The target is the relaxosome protein TraY from Gammaproteobacteria.

Target sequence: MQTPKRTTMAVTAERKLKLERMAIDASQKAGRQITWTDIVNHLIDDYAKDAADELMERAKIEHDIITAHHR

Starting binder: MSKYFEEVMNNPRLRKIAERIKGLRQILKDDPDDEEAEEEFMELLDLFADLFEKEFGEDDEVEAIKALAYAIAYFELNS

Predicted structure:
């Protein structure tokens, strides 16, 4: 009984509480309901926007390299 | 850029979870009151972070969200 039974269970509860507390704090500051899904999706949207720009840039560079090698 | 993006895409389990999270985001966008989708979304976010830590030794949740967002962006660009 010295090892944790399941680390996944403890981690799940901690992350859930953190997200719910962030949503409550944000709602109070904004004066309207902000859900934990709003917070997570905002983060995903922000990083996904940067990612899309970088992925398109990498694809363009790869195309230019291939085109340069055709001659 | 997330330094884990390519490793996530090369991990079948992490990739499948990211793909399902993308689908759940659309479901919740169409129906924000879908309690089953909301619960699955939280469960898969937590599972992604847990597996991400186990696979890469990275326990910073921001890094997990970045890698997830990059995977989602890839799916959207290639869908």
């Amino acid at each position: 009984m010295q090892t944790p039974k399941r680390t996944t269970m403890a981690v799940t509860a901690e992350r859930k509480l953190k997200l719910e507390r962030m949503a409550i704090d944000a709602s109070q500051k904004a004066g309207r309901q902000i859900t934990w899904t709003d917070i997570v999706n905002h983060l995903i949207d922000d990083y996904a926007k940067d990612a899309a720009d970088e992925l398109m840039e990498r694809a363009k560079i790869e195309h230019d390299i291939i085109t340069a090698h055709h001659r | 850029m997330s330094k884990y993006f390519e490793e996530v895409m090369n991990n079948p389990r992490l990739r499948k979870i990211a793909e399902r999270i993308k689908g759940l985001r659309q479901i919740l966008k169409d129906d924000p009151d879908d309690e089953e989708a909301e619960e699955e979304f939280m469960e898969l976010l937590d599972l992604f972070a847990d597996l991400f830590e186990k696979e890469f030794g990275e326990d910073d949740e921001v890094e997990a969200i970045k890698a997830l967002a990059y995977a989602i962006a890839y799916f959207e660009l290639n869908s």

Every structure and binding outcome described here comes from prediction, not measurement.

## Trial 1: Positions 25, 42 and 54

The binder substitutions are Arg25 to Lys, Met42 to Trp and Lys54 to Tyr. Arg25 hydrogen-bonds to TraY's Asn41, rests on its Ile44 and forms a salt bridge with its Asp45. Met42 lies against target Lys16 and Trp36, while Lys54 has no stable partner.

Placed in the starting design, which is the first reference, these substitutions shift predicted binding sharply for the worse. The variant cannot be reliably positioned on TraY, so its contacts offer no explanation.

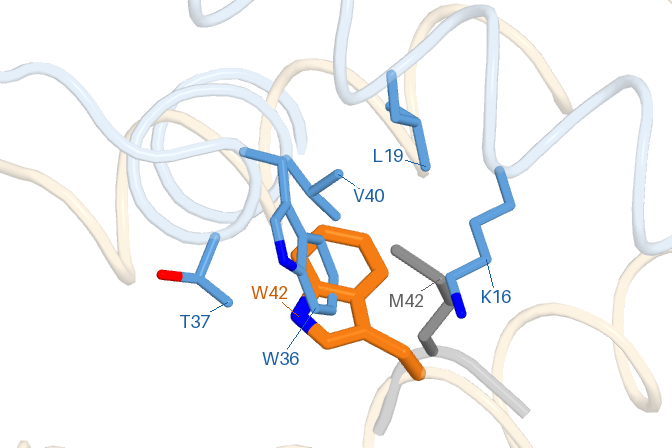
Met42 to Trp, overlaid on the reference pose near target Lys16 and Trp36, with the old side chain gray, the new one orange and target residues blue. These views use one predicted model apiece and draw its polar contacts as dashes; only those that persist from model to model count as bonds in the text.

## Trial 2: Positions 5, 42 and 72

This trial combines Phe5 to Ile, Met42 to Gly and Ile72 to Trp. On the target, Phe5 touches Leu55, Met42 meets Lys16 and Trp36, and Ile72 grazes Ile44.

The triple substitution reduces predicted affinity, and the reference stays. No dependable binding arrangement emerges. Glycine removes a side chain and tends to destabilize helices, which may contribute.

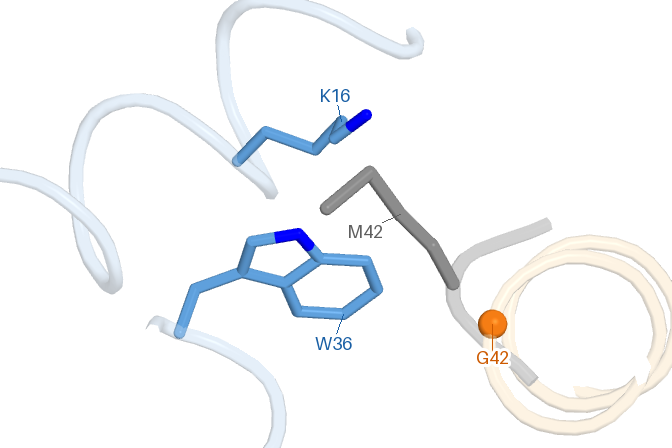
Met42 to Gly beside target Lys16 and Trp36.

## Trial 3: Positions 42 and 54

Met42 to Phe changes the residue facing target Lys16 and Trp36, and Lys54 to Ser changes one with no lasting target contact.

As a result, computed affinity increases, and this variant becomes the reference. Phe42 keeps both of methionine's partners and adds target Thr12, Arg15 and Leu19. Binder Phe41 gains target Val40, although binder Ala73 and Leu77 lose some packing. Since Ser54 stays out of the interface, the likelier contributor is the phenyl ring, whose broad face suits Trp36, Leu19 and the nonpolar stems of the target's basic side chains.

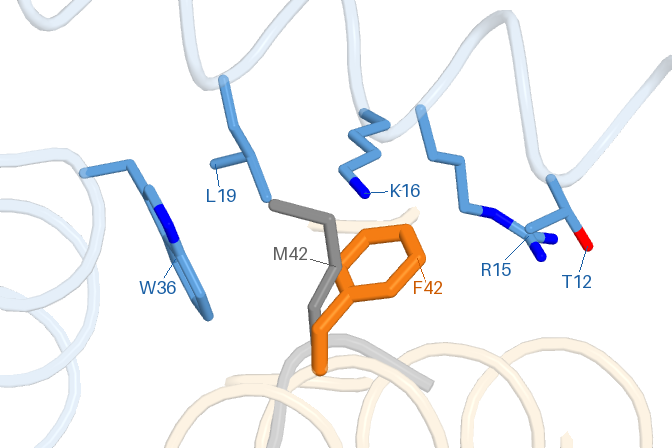
Met42 to Phe among target Thr12, Arg15, Lys16, Leu19 and Trp36.

## Trial 4: Positions 41 and 62

Phe41 to Ser comes with Val62 to His. Phe41 covers target Trp36, Thr37, Val40 and Asn41, and Val62 leans on target Tyr47.

In summary, the pair is a large predicted setback and is dropped. No trustworthy complex is modelled. Serine is probably too small and polar to cover the ring's patch, though histidine may share the responsibility.

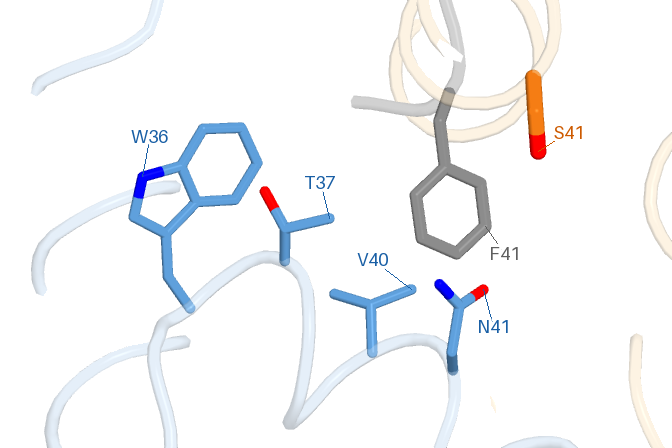
Phe41 to Ser facing target Trp36, Thr37, Val40 and Asn41.

## Trial 5: Positions 42 and 70

The substitutions are Phe42 to Gln and Tyr70 to Val. Phe42 spans target Thr12, Arg15, Lys16, Leu19 and Trp36. Tyr70 touches target Ala51 and hydrogen-bonds to target Glu54.

With both tried, binding drops, per the model, and neither is kept. On TraY, Gln42 reaches only Trp36 and Thr37, and Val70 only Ala51. Binder Glu38 also lets go, despite gains elsewhere such as a salt bridge from binder Glu53 to target Arg15. Reduced coverage after losing both rings is a plausible cause.

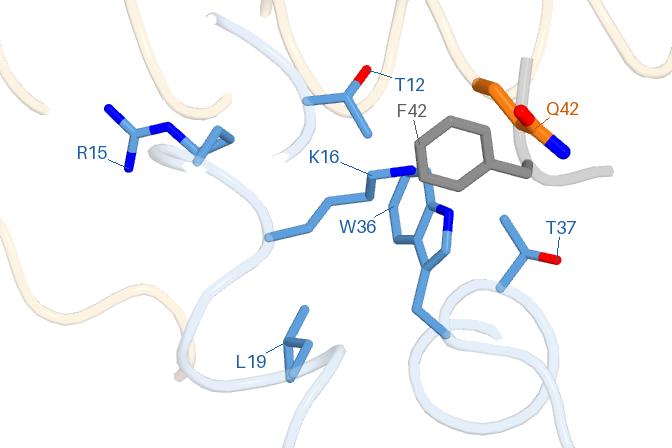
Phe42 to Gln near target Arg15, Leu19, Trp36 and Thr37.

## Trial 6: Positions 46 and 65

Asp46 to Trp accompanies Ile65 to Val. Asp46 hydrogen-bonds to target Thr12 and holds target Arg15 through a salt bridge and a backbone hydrogen bond. Ile65 sits against target Tyr47.

Introduced into this binder, the pair is a major setback for predicted binding and is set aside. Val65 still meets Tyr47, but Trp46 merely rests on Arg15, and binder Glu61 loses its salt bridges. The likely problem is that an indole cannot replace a compact carboxylate between a hydroxyl and a positive charge.

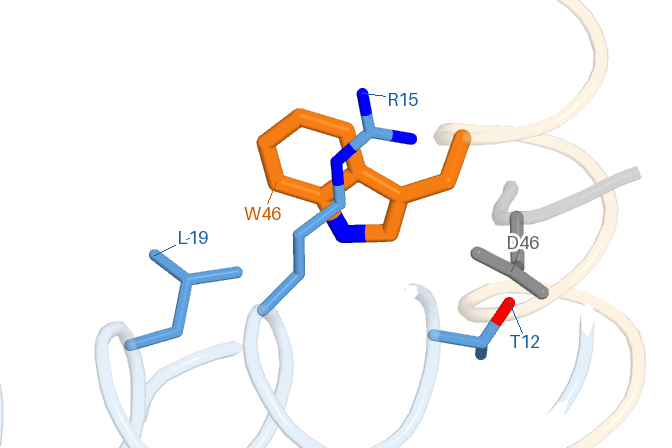
Asp46 to Trp beside target Thr12, Arg15 and Leu19.

## Trial 7: Positions 50, 61 and 66

This trial makes Asp50 to Lys, Glu61 to Trp and Lys66 to Phe. Both acids form salt bridges with target Arg15, and Glu61 forms another with target Lys18. Lys66 lies along target Tyr47.

Placed in the reference, the set shifts modelled binding very unfavorably and is discarded. Trp61 touches target Arg15, Leu19 and Leu43, and Phe66 keeps Tyr47. Lys50 finds no partner, and binder Glu38 and Asp46 each lose a hydrogen bond. Removing both acids while adding a positive charge near Arg15 may cost more than the new packing returns.

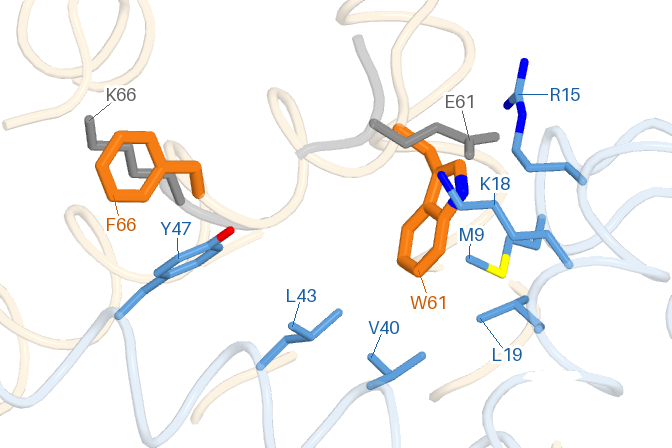
Glu61 to Trp and Lys66 to Phe near target Arg15, Lys18, Leu19, Leu43 and Tyr47.

## Trial 8: Positions 1 and 70

Met1 to Ser is paired with Tyr70 to Trp. Met1 touches target Leu55 and makes a backbone hydrogen bond to target Glu54. Tyr70 also bonds to Glu54 and rests on target Ala51.

The double substitution enhances predicted affinity and is carried into the reference. Ser1 only brushes TraY, whereas Trp70 spreads over its Ala51, Glu54, Leu55 and Arg58. Binder Ala73 and Leu77 regain their starting contacts. The larger ring plausibly makes up for the lost hydrogen bonds, though its effect is not isolated.

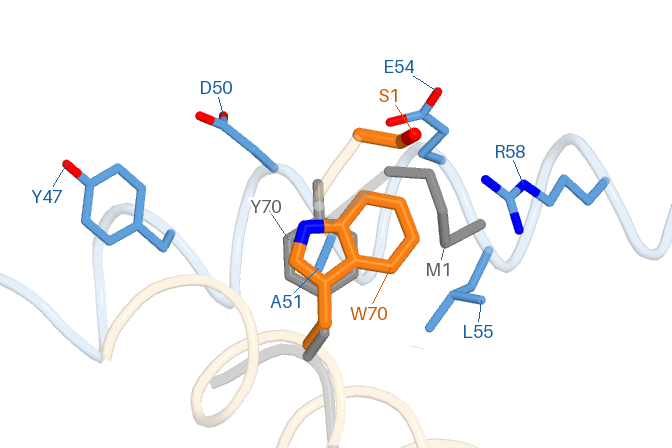
Tyr70 to Trp and Met1 to Ser near target Ala51, Glu54, Leu55 and Arg58.

## Trial 9: Positions 70 and 77

The substitutions are Trp70 to Tyr and Leu77 to Ser. Trp70 covers the patch just described, and Leu77 nestles against target Ala52, Leu55 and Met56.

As a result of these changes, expected affinity decreases, so the reference stands. Tyr70 recovers its hydrogen bond to target Glu54 but misses Leu55 and Arg58. Ser77 disengages, and binder Ala73 loses contacts. Both substitutions probably thin the nonpolar cover over this target helix.

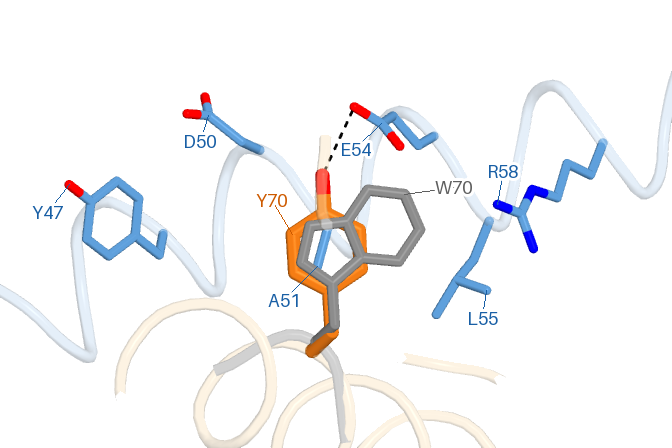
Trp70 to Tyr facing target Ala51, Glu54, Leu55 and Arg58.

## Trial 10: Positions 25, 45 and 69

Arg25 to Gln joins Leu45 to Ile and Ala69 to Leu. On the target, Arg25 engages Ile44 and Asp45, Leu45 touches Val40, and Ala69 fits among Ile44, Tyr47 and Ala48.

The computed verdict is a large setback, and the set is dropped. The binder's placement becomes uncertain. Leucine may overfill alanine's space, but the lost arginine charge or the altered branching at position 45 could also matter.

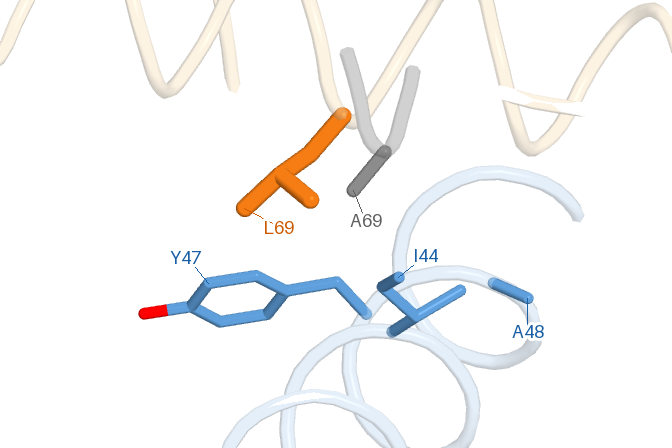
Ala69 to Leu among target Ile44, Tyr47 and Ala48.

## Trial 11: Positions 49 and 73

Ala49 to Gly comes with Ala73 to Lys. Ala49 skims target Arg15, while Ala73 faces target Ala48, Ala51 and Ala52.

When the pair is tried, modelled binding drops steeply, and the reference is unchanged. Gly49 has no stable contact and Lys73 keeps the same alanines, while binder Glu61 and Leu77 each lose some packing. These modest differences do not explain so large a drop. Charge on a nonpolar patch and a loosened helix are both possibilities.

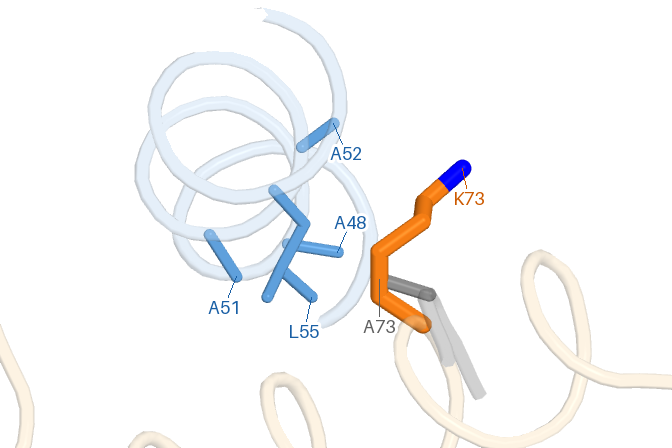
Ala73 to Lys opposite target Ala48, Ala51, Ala52 and Leu55.

## Trial 12: Positions 49 and 65

The substitutions are Ala49 to Arg and Ile65 to Asn. Ala49 lies at the edge of target Arg15, and binder Ile65 contacts target Leu43 and Tyr47.

Introduced together, they are a severe setback for predicted binding and are not kept. The binder adopts a different pose, with Arg49 hydrogen-bonded to target His69 and Asn65 against TraY's own Ile65. Repulsion from Arg15 and the loss of a hydrophobic side chain could each disfavor the original site.

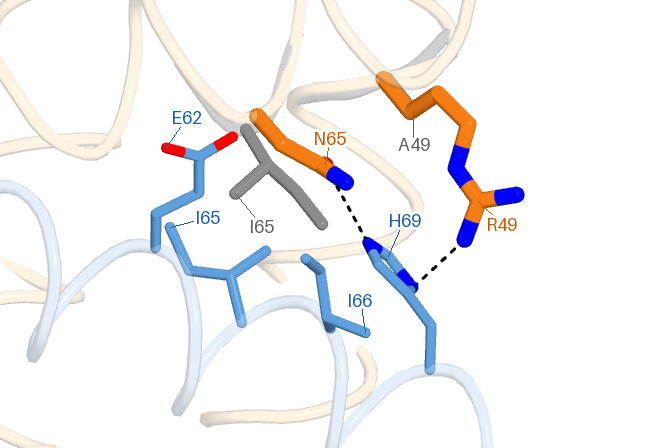
Ile65 to Asn and Ala49 to Arg, with the old binder overlaid on the new pose near target Glu62, Ile65, Ile66 and His69.

## Trial 13: Positions 38, 61 and 62

This trial combines Glu38 to Ile, Glu61 to Leu and Val62 to Phe. Glu38 touches target Trp36 and Thr37, hydrogen-bonding to the former. Glu61 pairs with target Arg15 and Lys18, and Val62 meets target Tyr47.

Placed in the reference, the three shift predicted binding favorably and are carried forward. On TraY, Ile38 retains Trp36 and Thr37, Leu61 lies on Arg15 and Leu19, and Phe62 reaches Lys18, Met22 and Leu43. Binder Glu53 gains a salt bridge to Arg15. Added hydrophobic burial, with Arg15 still paired, may outweigh the lost polar bonds, but no single substitution can take the credit.

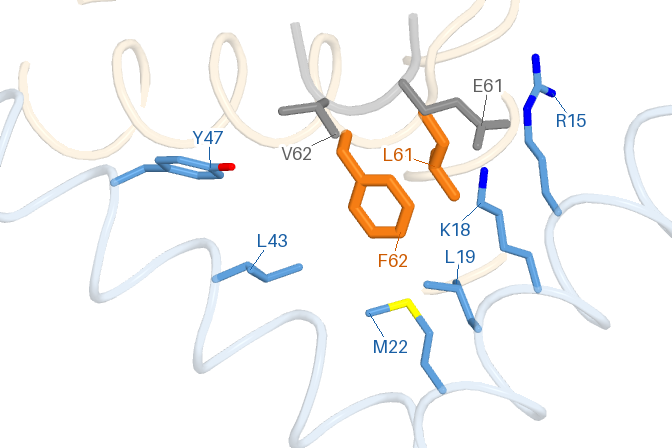
Val62 to Phe and Glu61 to Leu near target Arg15, Lys18, Leu19, Met22, Leu43 and Tyr47.

## Trial 14: Positions 41 and 62 again

Phe41 to Ile accompanies Phe62 to Leu. The first ring covers target Trp36, Thr37, Val40 and Asn41, and the second covers target Lys18, Met22 and Leu43.

The double substitution greatly reduces computed affinity, so both rings stay. Ile41 holds no lasting contact, and Leu62 only grazes target Leu43 and Tyr47. Hydrophobicity alone seems insufficient without the reach of the rings.

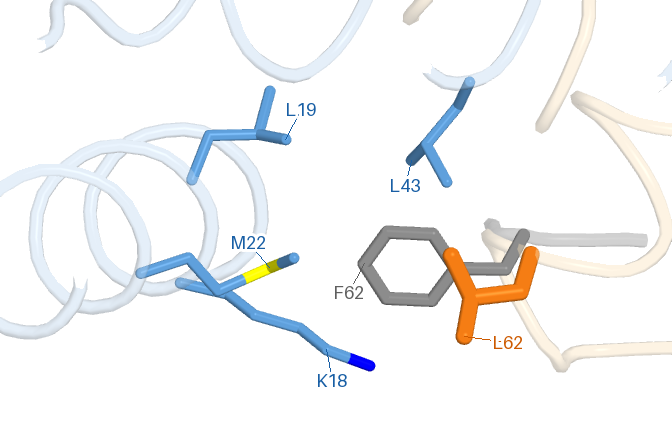
Phe62 to Leu beside target Lys18, Leu19, Met22 and Leu43.

## Trial 15: Positions 50 and 61

The substitutions are Asp50 to Tyr and Leu61 to Phe. Asp50 forms a salt bridge with target Arg15, and Leu61 touches target Arg15 and Leu19.

With these changes, predicted affinity roughly holds, and the reference is retained. Phe61 keeps leucine's partners, while Tyr50 just brushes target Thr8 and Arg15. Binder Glu53 also loses its salt bridge, suggesting that these two charge pairs are dispensable or offset by packing, such as binder Phe62's new contact with Leu19.

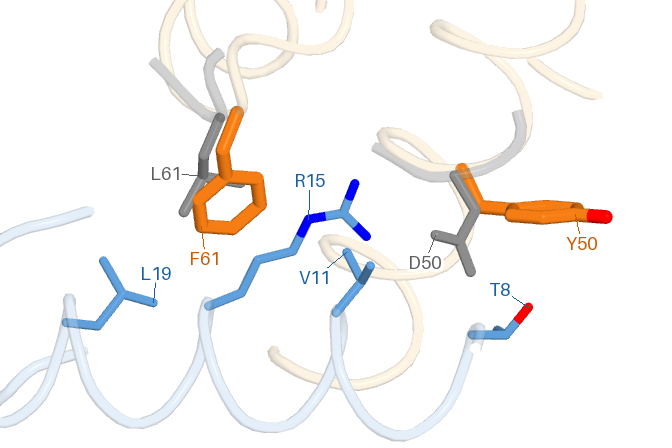
Leu61 to Phe and Asp50 to Tyr near target Thr8, Val11, Arg15 and Leu19.

## Trial 16: Positions 6 and 66

Glu6 to Asp is paired with Lys66 to Ile. Glu6 forms a salt bridge with target Arg58, and Lys66 rests on target Tyr47.

Overall, the change is about neutral for modelled binding and is not adopted. The shorter Asp6 scarcely reaches Arg58, while binder Ser1 gains a backbone hydrogen bond to target Glu54. Ile66 keeps Tyr47, suggesting that this contact relies more on a carbon chain than on charge.

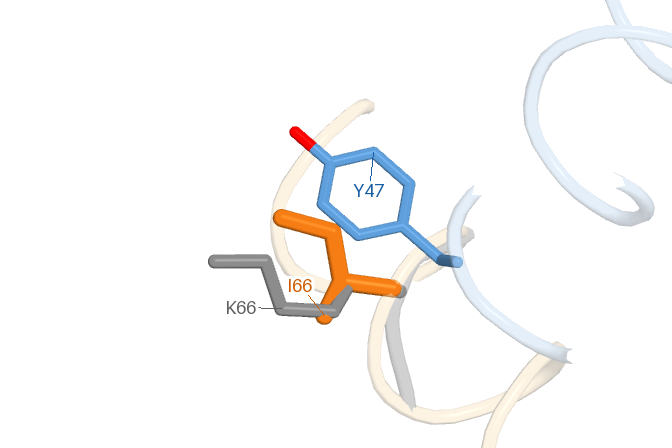
Lys66 to Ile against target Tyr47.

## The resulting design

The best design is that of trial 13, predicted to bind far better than the start and with a confidently modelled interface. It carries Met1 to Ser, Glu38 to Ile, Met42 to Phe, Lys54 to Ser, Glu61 to Leu, Val62 to Phe and Tyr70 to Trp.

Final binder: SSKYFEEVMNNPRLRKIAERIKGLRQILKDDPDDEEAIEEFFELLDLFADLFESEFGEDDLFEAIKALAWAIAYFELNS

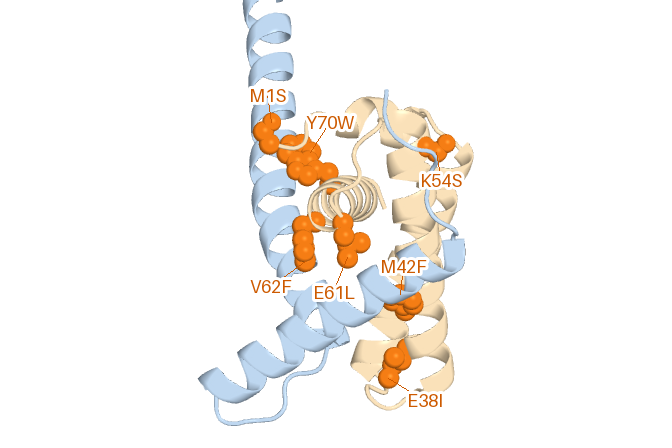
The whole final complex, with TraY pale blue, the binder pale orange and side chains that differ from the start as orange spheres.

## What TraY wants from a binder

The predictions favor a largely nonpolar face on the binder's third and fourth helices, though each preference is inferred from grouped substitutions. Aromatic rings carry much of it: Phe41 and Phe42 around target Trp36, Phe62 by target Met22 and Leu43, and Trp70 over target Ala51 and Leu55. Binder Ile38, Leu45, Ile65 and Leu77 fill out this face, with leucine or phenylalanine at 61. Alanine suits positions 69 and 73, where the target helix comes close.

The favored polar contacts are binder Asp46 with target Thr12 and Arg15, and binder Arg25 with target Asn41 and Asp45. Binder positions 6, 50 and 66 appear more tolerant. The predictions argue against shrinking the aromatic residues, putting polar side chains at 65 or 77, enlarging 69 or 73, placing glycine in the third helix, or adding positive charge near target Arg15.